A protein surface that mixes greasy and charged side chains poses a double problem: a binder must cover the nonpolar groups without stranding the charges away from water or a partner. The target here, a regulator of ribonuclease activity B domain-containing protein from Flavobacteriaceae, offered such a site, with leucine, valine and tryptophan lying among glutamates, glutamines and an arginine on a largely helical face.

The target sequence was: MDNELQEHLERNEQMWKIWEERGVNSETELTVNFHFYAAKKDRMQLLVDELKAEEMVFRVKETRTLLFFKGWQIETDITQKWSLPLLQAKMGWMLVLARQTDVSLEGCGAVMPK

The starting design, a minibinder of 64 residues, was: MSLKELIKALEEAMAEDPEMAARFKRFRKVIEELFSEEELYLVLENLYDDAEMKREEKEREEKR

Modelled complex:
């Protein structure tokens, strides 16, 4: 029985520990980027429309997984002060966006400060 | 804590912030259609934990 949200939350918890070891705390301004993958152009466009409506920063890149399979990578960045619970709640929001538009939520990451 | 109890606690935590309460109500409606009860609980629990952390921080600042 797959639990997609739980898998993302577990990965985030592991990343958060690494971020803390590198100096991240509740006062750190951190840019977290969330990654999506769309197998269909119309689904990618639906996600882009939602991101625009929320006035979020994003970028789109066309990719190929095999000779005939095209897809799109969508990334959105959020810069703010984070806590682990806030990151986990935001991951839930991102999974909602993915399911509403029939795209995949691939995960998130961050560029360490300094 | 049951899902019903968690939802009530969240609503109480947002009682003094009507804008946040309205956002939560809209988000909850969307999530209930797309998430299992287990998934919903996980998201709401994290929202509650974050709200509690912010409240505790605010109380410390007011005592300074």
């Amino acid at each position: 029985m797959d639990n997609e949200l739980q898998e993302h939350l577990e990965r985030n918890e592991q990343m958060w520990k690494i971020w803390e070891e590198r100096g991240v705390n509740s006062e750190t301004e951190l840019t977290v980027n969330f990654h999506f993958y769309a197998a269909k152009k119309d689904r990618m466009q639906l996600l882009v429309d939602e991101l625009k409506a929320e006035e979020m920063v994003f970028r789109v890149k066309e990719t190929r997984t095999l000779l005939f399979f095209k897809g799109w990578q969508i990334e959105t960045d959020i810069t703010q002060k984070w806590s682990l619970p806030l990151l986990q709640a935001k991951m839930g929001w991102m999974l909602v966006l993915a399911r509403q538009t029939d795209v995949s939520l691939e995960g998130c990451g961050a560029v360490m400060p300094k | 804590m049951s899902l019903k109890e968690l939802i009530k606690a969240l609503e109480e935590a947002m009682a003094e912030d009507p804008e946040m309460a309205a956002r939560f109500k809209r988000f909850r409606k969307v999530i209930e259609e797309l998430f299992s009860e287990e998934e919903l609980y996980l998201v709401l629990e994290n929202l509650y934990d974050d709200a509690e952390m912010k409240r505790e921080e605010k109380e410390r600042e007011e005592k300074r």

All structures and changes in binding were computed, not measured in the laboratory. Each mutant was made from the best design so far and compared with it. Mutations always refer to the binder, which at the outset could not be placed on the target with confidence.

Predicted binding after Val30Ala was about the same. This mutation trimmed a branched side chain in the binder's second helix to a methyl group. Neither version had a dependable position on the target, so there were no contacts to compare, and valine stayed.

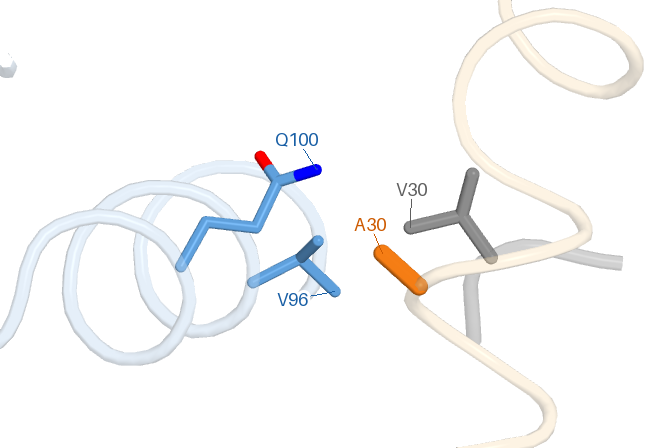
Val30Ala near target Val96 and Gln100, with the old side chain in gray, the new one in orange and target residues in blue. The close-ups each come from a single predicted structure, whose polar contacts are dashed; some don't hold up in repeat predictions, and the text doesn't count them.

Val30Ser yielded a binder expected to grip the target about as firmly as the starting design. A small hydroxyl-bearing side chain did no more than alanine to settle the binder in place, and the starting design was retained.

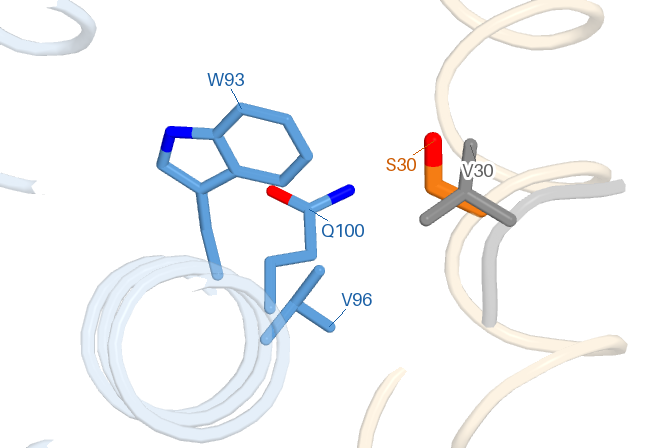
Val30Ser with target Trp93, Val96 and Gln100.

The computed outcome for Asp50Glu was a large gain. The binder now took up a well-defined position, with the new glutamate in its third helix resting against target Leu86 and Ala89. Since both side chains carry the same charge, the benefit probably came from the extra methylene group, which adds reach and nonpolar surface. The mutation was carried forward.

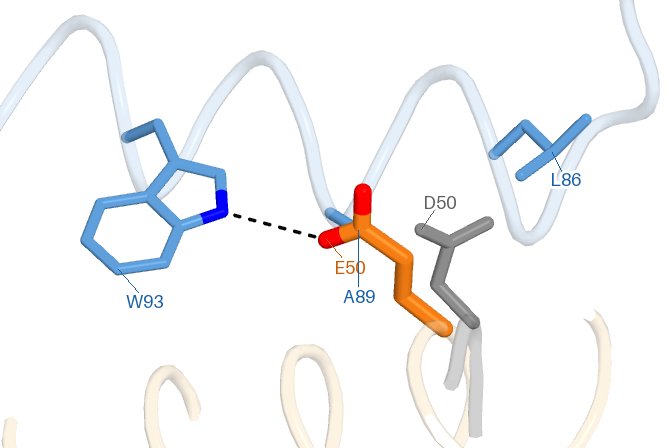
Asp50Glu with target Leu86, Ala89 and Trp93, the old binder superimposed on the new pose.

Modelled binding after Phe27Arg + Ile31Leu was stronger. In the second helix, Phe27 had lain against target Trp93, Val96 and Gln100. Arginine still covered Trp93 and Val96, while forming salt bridges with the target's Glu50 and Glu54 and a hydrogen bond to its Gln100. Binder residue 31 met target Val96 before and after. Arginine's hydrocarbon stem and charged tip seemed well suited to a greasy patch with an acidic rim, but neither mutation was tested alone. Both were kept.

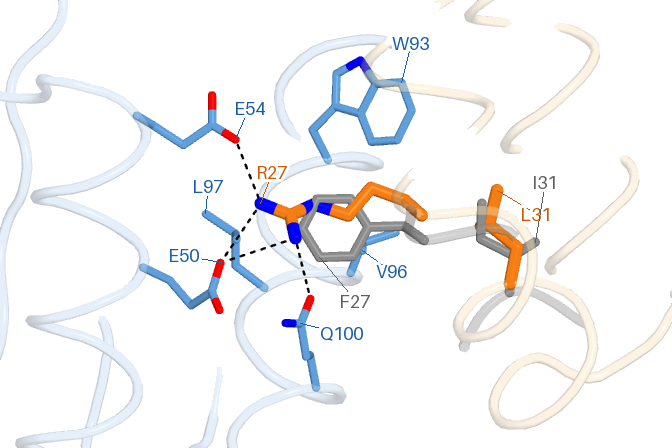
Phe27Arg + Ile31Leu with target Glu50, Glu54, Trp93, Val96, Leu97 and Gln100.

Glu38Leu gave a binder predicted to hold the target far less firmly, and it was discarded. Glu38, in the third helix, had only grazed target Asn3, yet the mutant could no longer be placed reliably. So light a contact did not explain so large a loss.

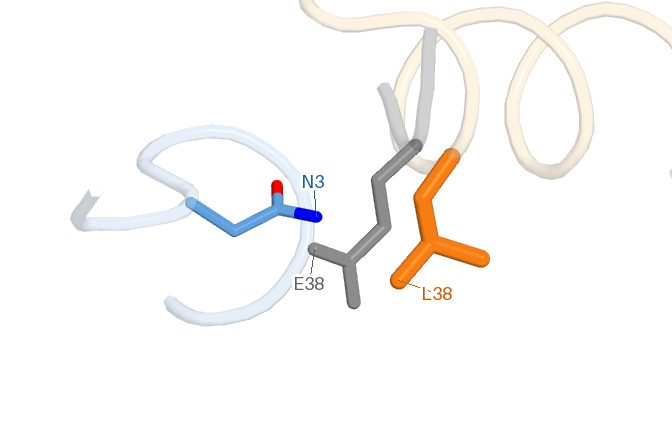
Glu38Leu beside target Asn3, the mutant superimposed on the earlier design's pose.

For Arg23Ser + Val43Ile, the predicted outcome was a loss. Binder Arg23 had paired with target Glu54 and leaned on Trp93, although it also lay near the like charge of target Lys90. Serine merely brushed Trp93. Binder Val43 had skimmed target Leu5 and Gly92, whereas isoleucine sat against Leu5; elsewhere, binder Val30 lost contact with target Val96. The missing salt bridge was a plausible cause, but the two effects could not be separated. Neither mutation was kept.

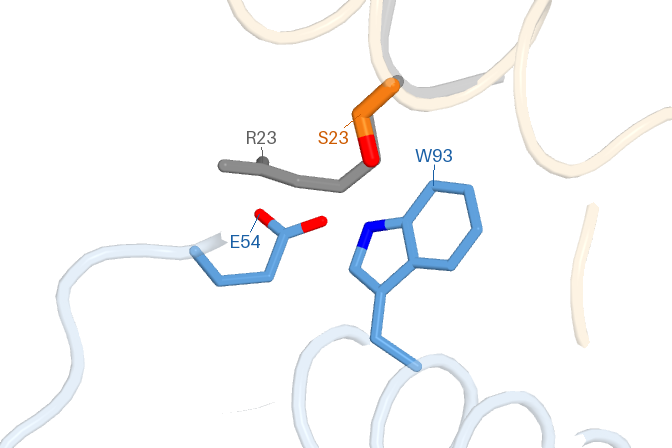
Arg23Ser with target Glu54 and Trp93.

Computed binding after Val30Ala, now made in a binder with a defined position, was about the same. Valine had touched target Val96 and Gln100. Alanine reached only Gln100, which also gained a contact with binder Leu34. The rearrangement may have offset the loss of valine's methyl groups, and the best design so far was unchanged.

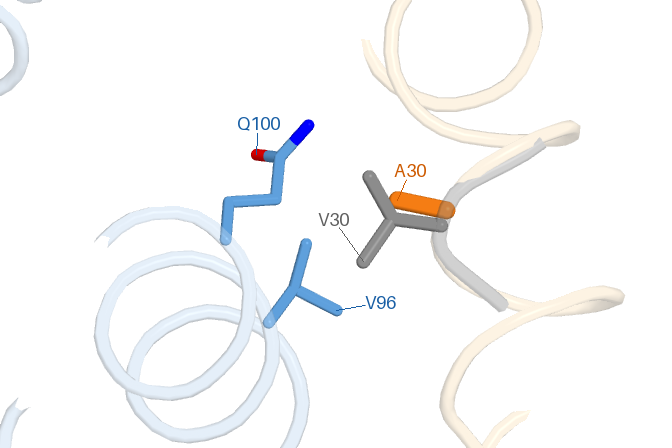
Val30Ala with target Val96 and Gln100.

Leu47Gly yielded a binder expected to grip much less firmly. Leu47, in the third helix, had rested on target Trp93, and with glycine there the binder had no settled position. Glycine removes the whole side chain and makes a helix more costly to form, so either effect could have contributed. Leucine was retained.

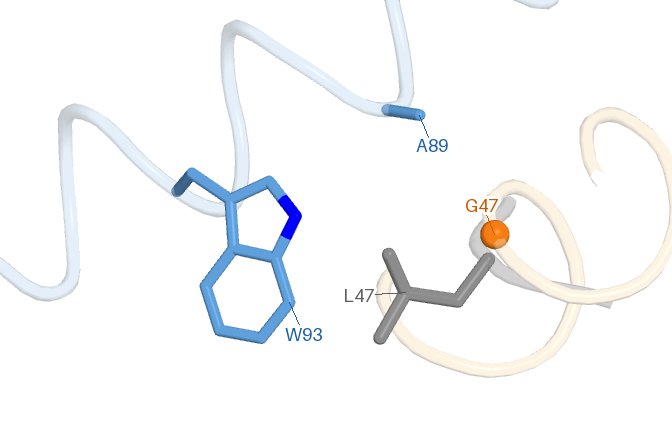
Leu47Gly with target Ala89 and Trp93, the mutant superimposed on the earlier design's pose.

The modelled outcome for Lys4Pro + Val43Ile was a loss, and the pair was dropped. Residue 4, in the binder's first helix, made no lasting target contact in either form. Ile43 again met target Leu5, but binder Glu39 lost both its packing against Leu5 and its hydrogen bond to that residue's backbone. Isoleucine may have crowded the glutamate, or proline may have disturbed its own helix. Both mutants containing Val43Ile fared worse, but each carried a second mutation.

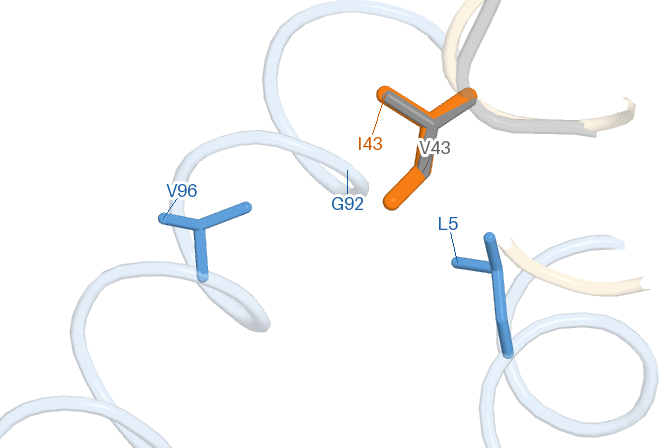
Val43Ile with target Leu5, Gly92 and Val96.

Binding after Met53Ile was predicted to be stronger. Methionine in the third helix had contacted target Leu86, whereas isoleucine lay against both Pro85 and Leu86. A branched, less flexible side chain probably fitted this nonpolar spot with less freedom to lose. The mutation was carried forward, even though binder Arg27 gave up its hydrogen bond to target Gln100.

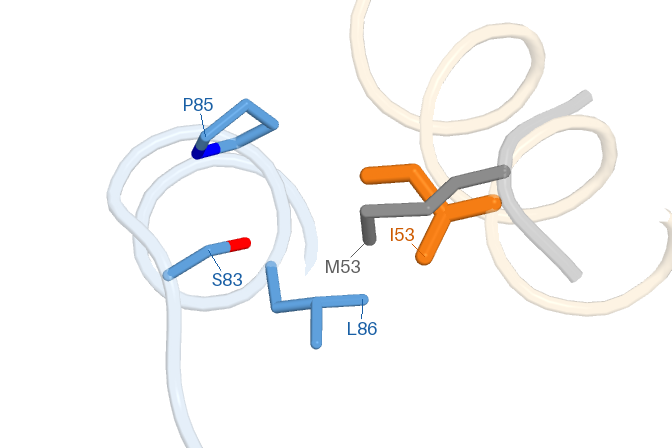
Met53Ile with target Ser83, Pro85 and Leu86.

Leu42Glu produced a binder whose computed grip was far weaker. Leu42, in the third helix, had nestled against target Leu5, Gln6 and Leu9, and the mutant lacked a reliable placement. A carboxylate set against two leucines would have to shed water with no opposite charge to repay the cost, which likely explained the result. The mutation was rejected.

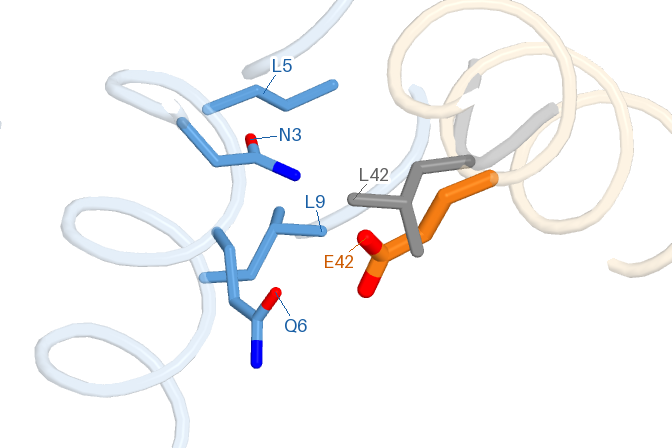
Leu42Glu with target Asn3, Leu5, Gln6 and Leu9, the mutant superimposed on the earlier design's pose.

The predicted outcome for Glu39Asp was a large loss. Glu39, early in the third helix, had hydrogen-bonded to the backbone of target Glu4 and Leu5, lain against Leu5 and formed a salt bridge with target Arg99. Aspartate kept the packing and the salt bridge but lost the backbone bonds, presumably because it was too short. The return of the bond between binder Arg27 and target Gln100 did not compensate, and glutamate stayed.

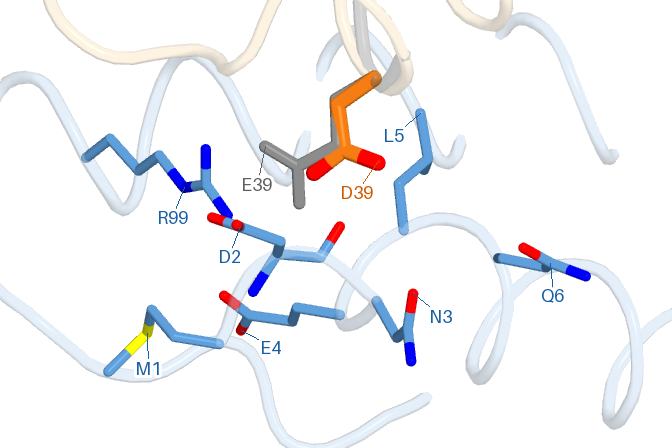
Glu39Asp with target Met1 through Gln6 and Arg99.

Modelled binding after Glu38Asp + Glu39Lys was far weaker, and neither mutation was kept. The binder's position became uncertain. Its Glu38 had scarcely reached target Asn3, whereas its Glu39 had engaged the target backbone and Arg99. Lysine cannot accept those hydrogen bonds and would repel the arginine, making it a reasonable suspect, although position 38 had also proved sensitive.

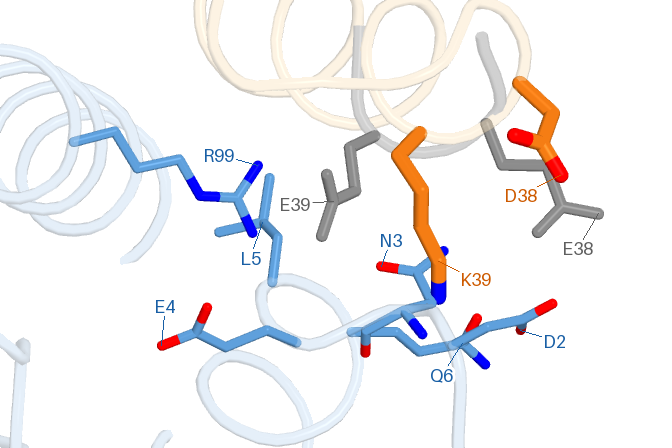
Glu38Asp + Glu39Lys with target Asp2 through Gln6 and Arg99, the mutant superimposed on the earlier design's pose.

Leu47Ala yielded a binder predicted to grip about as firmly as the best design so far. Alanine still touched target Trp93, and binder Glu50 gained a hydrogen bond to that residue. Meanwhile, binder Arg23 lost its salt bridge to target Glu54, and binder Phe24 and Glu39 lost their packing on target Trp93 and Leu5, respectively. Leucine stayed, but its bulk appeared dispensable, suggesting that glycine had suffered from flexibility or from having no side chain at all.

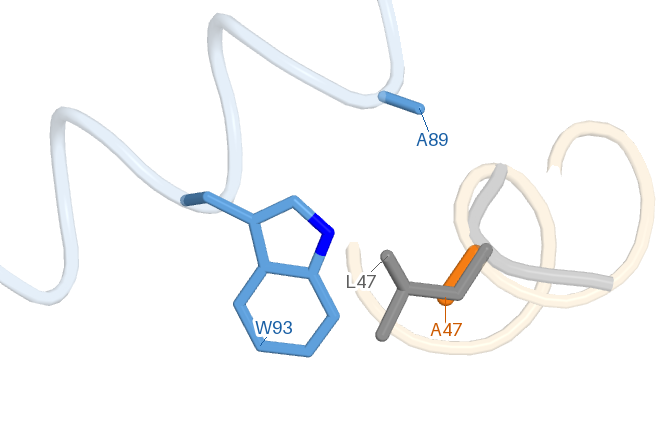
Leu47Ala with target Ala89 and Trp93.

For Phe35Trp, the computed outcome was a large loss. From the loop between the binder's second and third helices, Phe35 had fitted against target Leu95, Val96 and Arg99. With tryptophan, no convincing bound arrangement emerged. The larger double ring probably did not fit the same space, and phenylalanine was retained.

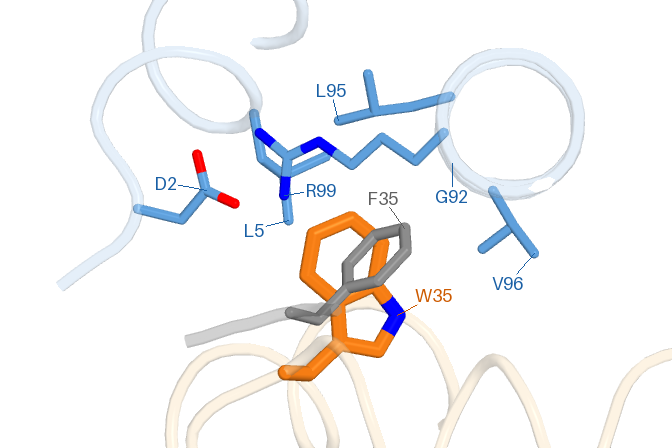
Phe35Trp with target Asp2, Leu5, Gly92, Leu95, Val96 and Arg99, the mutant superimposed on the earlier design's pose.

Binding after Glu39Arg was expected to be far weaker. The mutant had no defined position and was discarded. Arginine donates hydrogen bonds where glutamate had accepted them from the backbone of target Glu4 and Leu5, and it would bring positive charge toward target Arg99. Together with the aspartate result, this suggested that both charge and reach mattered here.

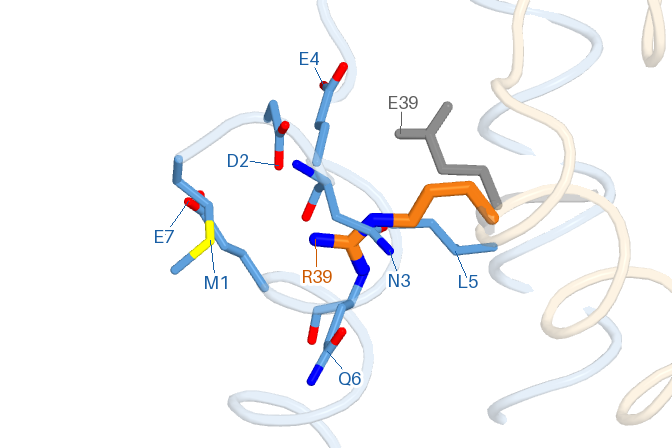
Glu39Arg with target Met1 through Glu7, the mutant superimposed on the earlier design's pose.

Tyr48Ile gave a binder predicted to grip the target more firmly, and it was kept. Neither side chain at this third-helix position made a persistent target contact. Elsewhere, binder Arg27 regained its hydrogen bond to target Gln100, binder Glu50 formed one to target Trp93, and binder Phe24 lost contact with Trp93. The effect was presumably indirect, perhaps a shift in how the binder's helices sat together, but the contacts did not establish the cause.

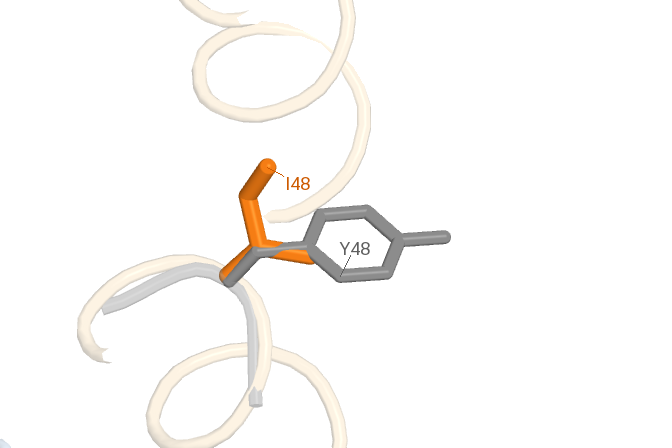
Tyr48Ile, with no target residue near enough to be drawn.

The best design overall combined Phe27Arg + Ile31Leu + Tyr48Ile + Asp50Glu + Met53Ile. It had a confidently modelled interface and was predicted to bind far better than the starting design.

Its sequence was: MSLKELIKALEEAMAEDPEMAARFKRRRKVLEELFSEEELYLVLENLIDEAEIKREEKEREEKR

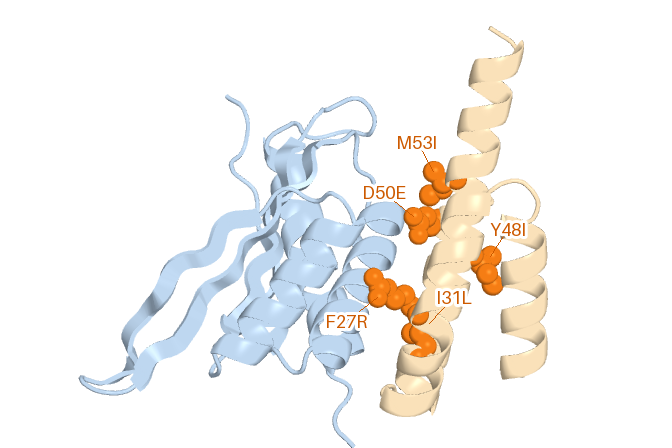
The final complex, with the target in pale blue, the binder in pale orange and side chains that differ from the start as orange spheres.

For this target, the predictions favored nonpolar side chains of suitable size over the greasy parts of the site. Binder Leu42 covered target Leu5 and Leu9, binder Phe35 covered target Leu95 and Val96, and binder Ile53 covered target Pro85 and Leu86. Binder Leu31 and Val43 added contacts with target Val96 and Leu5, respectively, while positions 30 and 47 tolerated alanine.

Around these contacts, the predictions favored long charged side chains. Arginines at binder positions 23, 26 and 27 faced target Glu54, with Arg27 also reaching the target's Glu50, although their separate contributions were not tested. Glutamate was strongly preferred to aspartate both at binder position 39, where it spanned the backbone of target Glu4 and Leu5 and the charge of target Arg99, and at binder position 50, where it met target Leu86, Ala89 and Trp93.

The predictions argued against a shorter or positive side chain at binder position 39, a carboxylate at 42, a larger ring at 35 and glycine at 47. They also favored glutamate over leucine at 38 and isoleucine over tyrosine at 48, so even positions with little or no target contact deserved attention.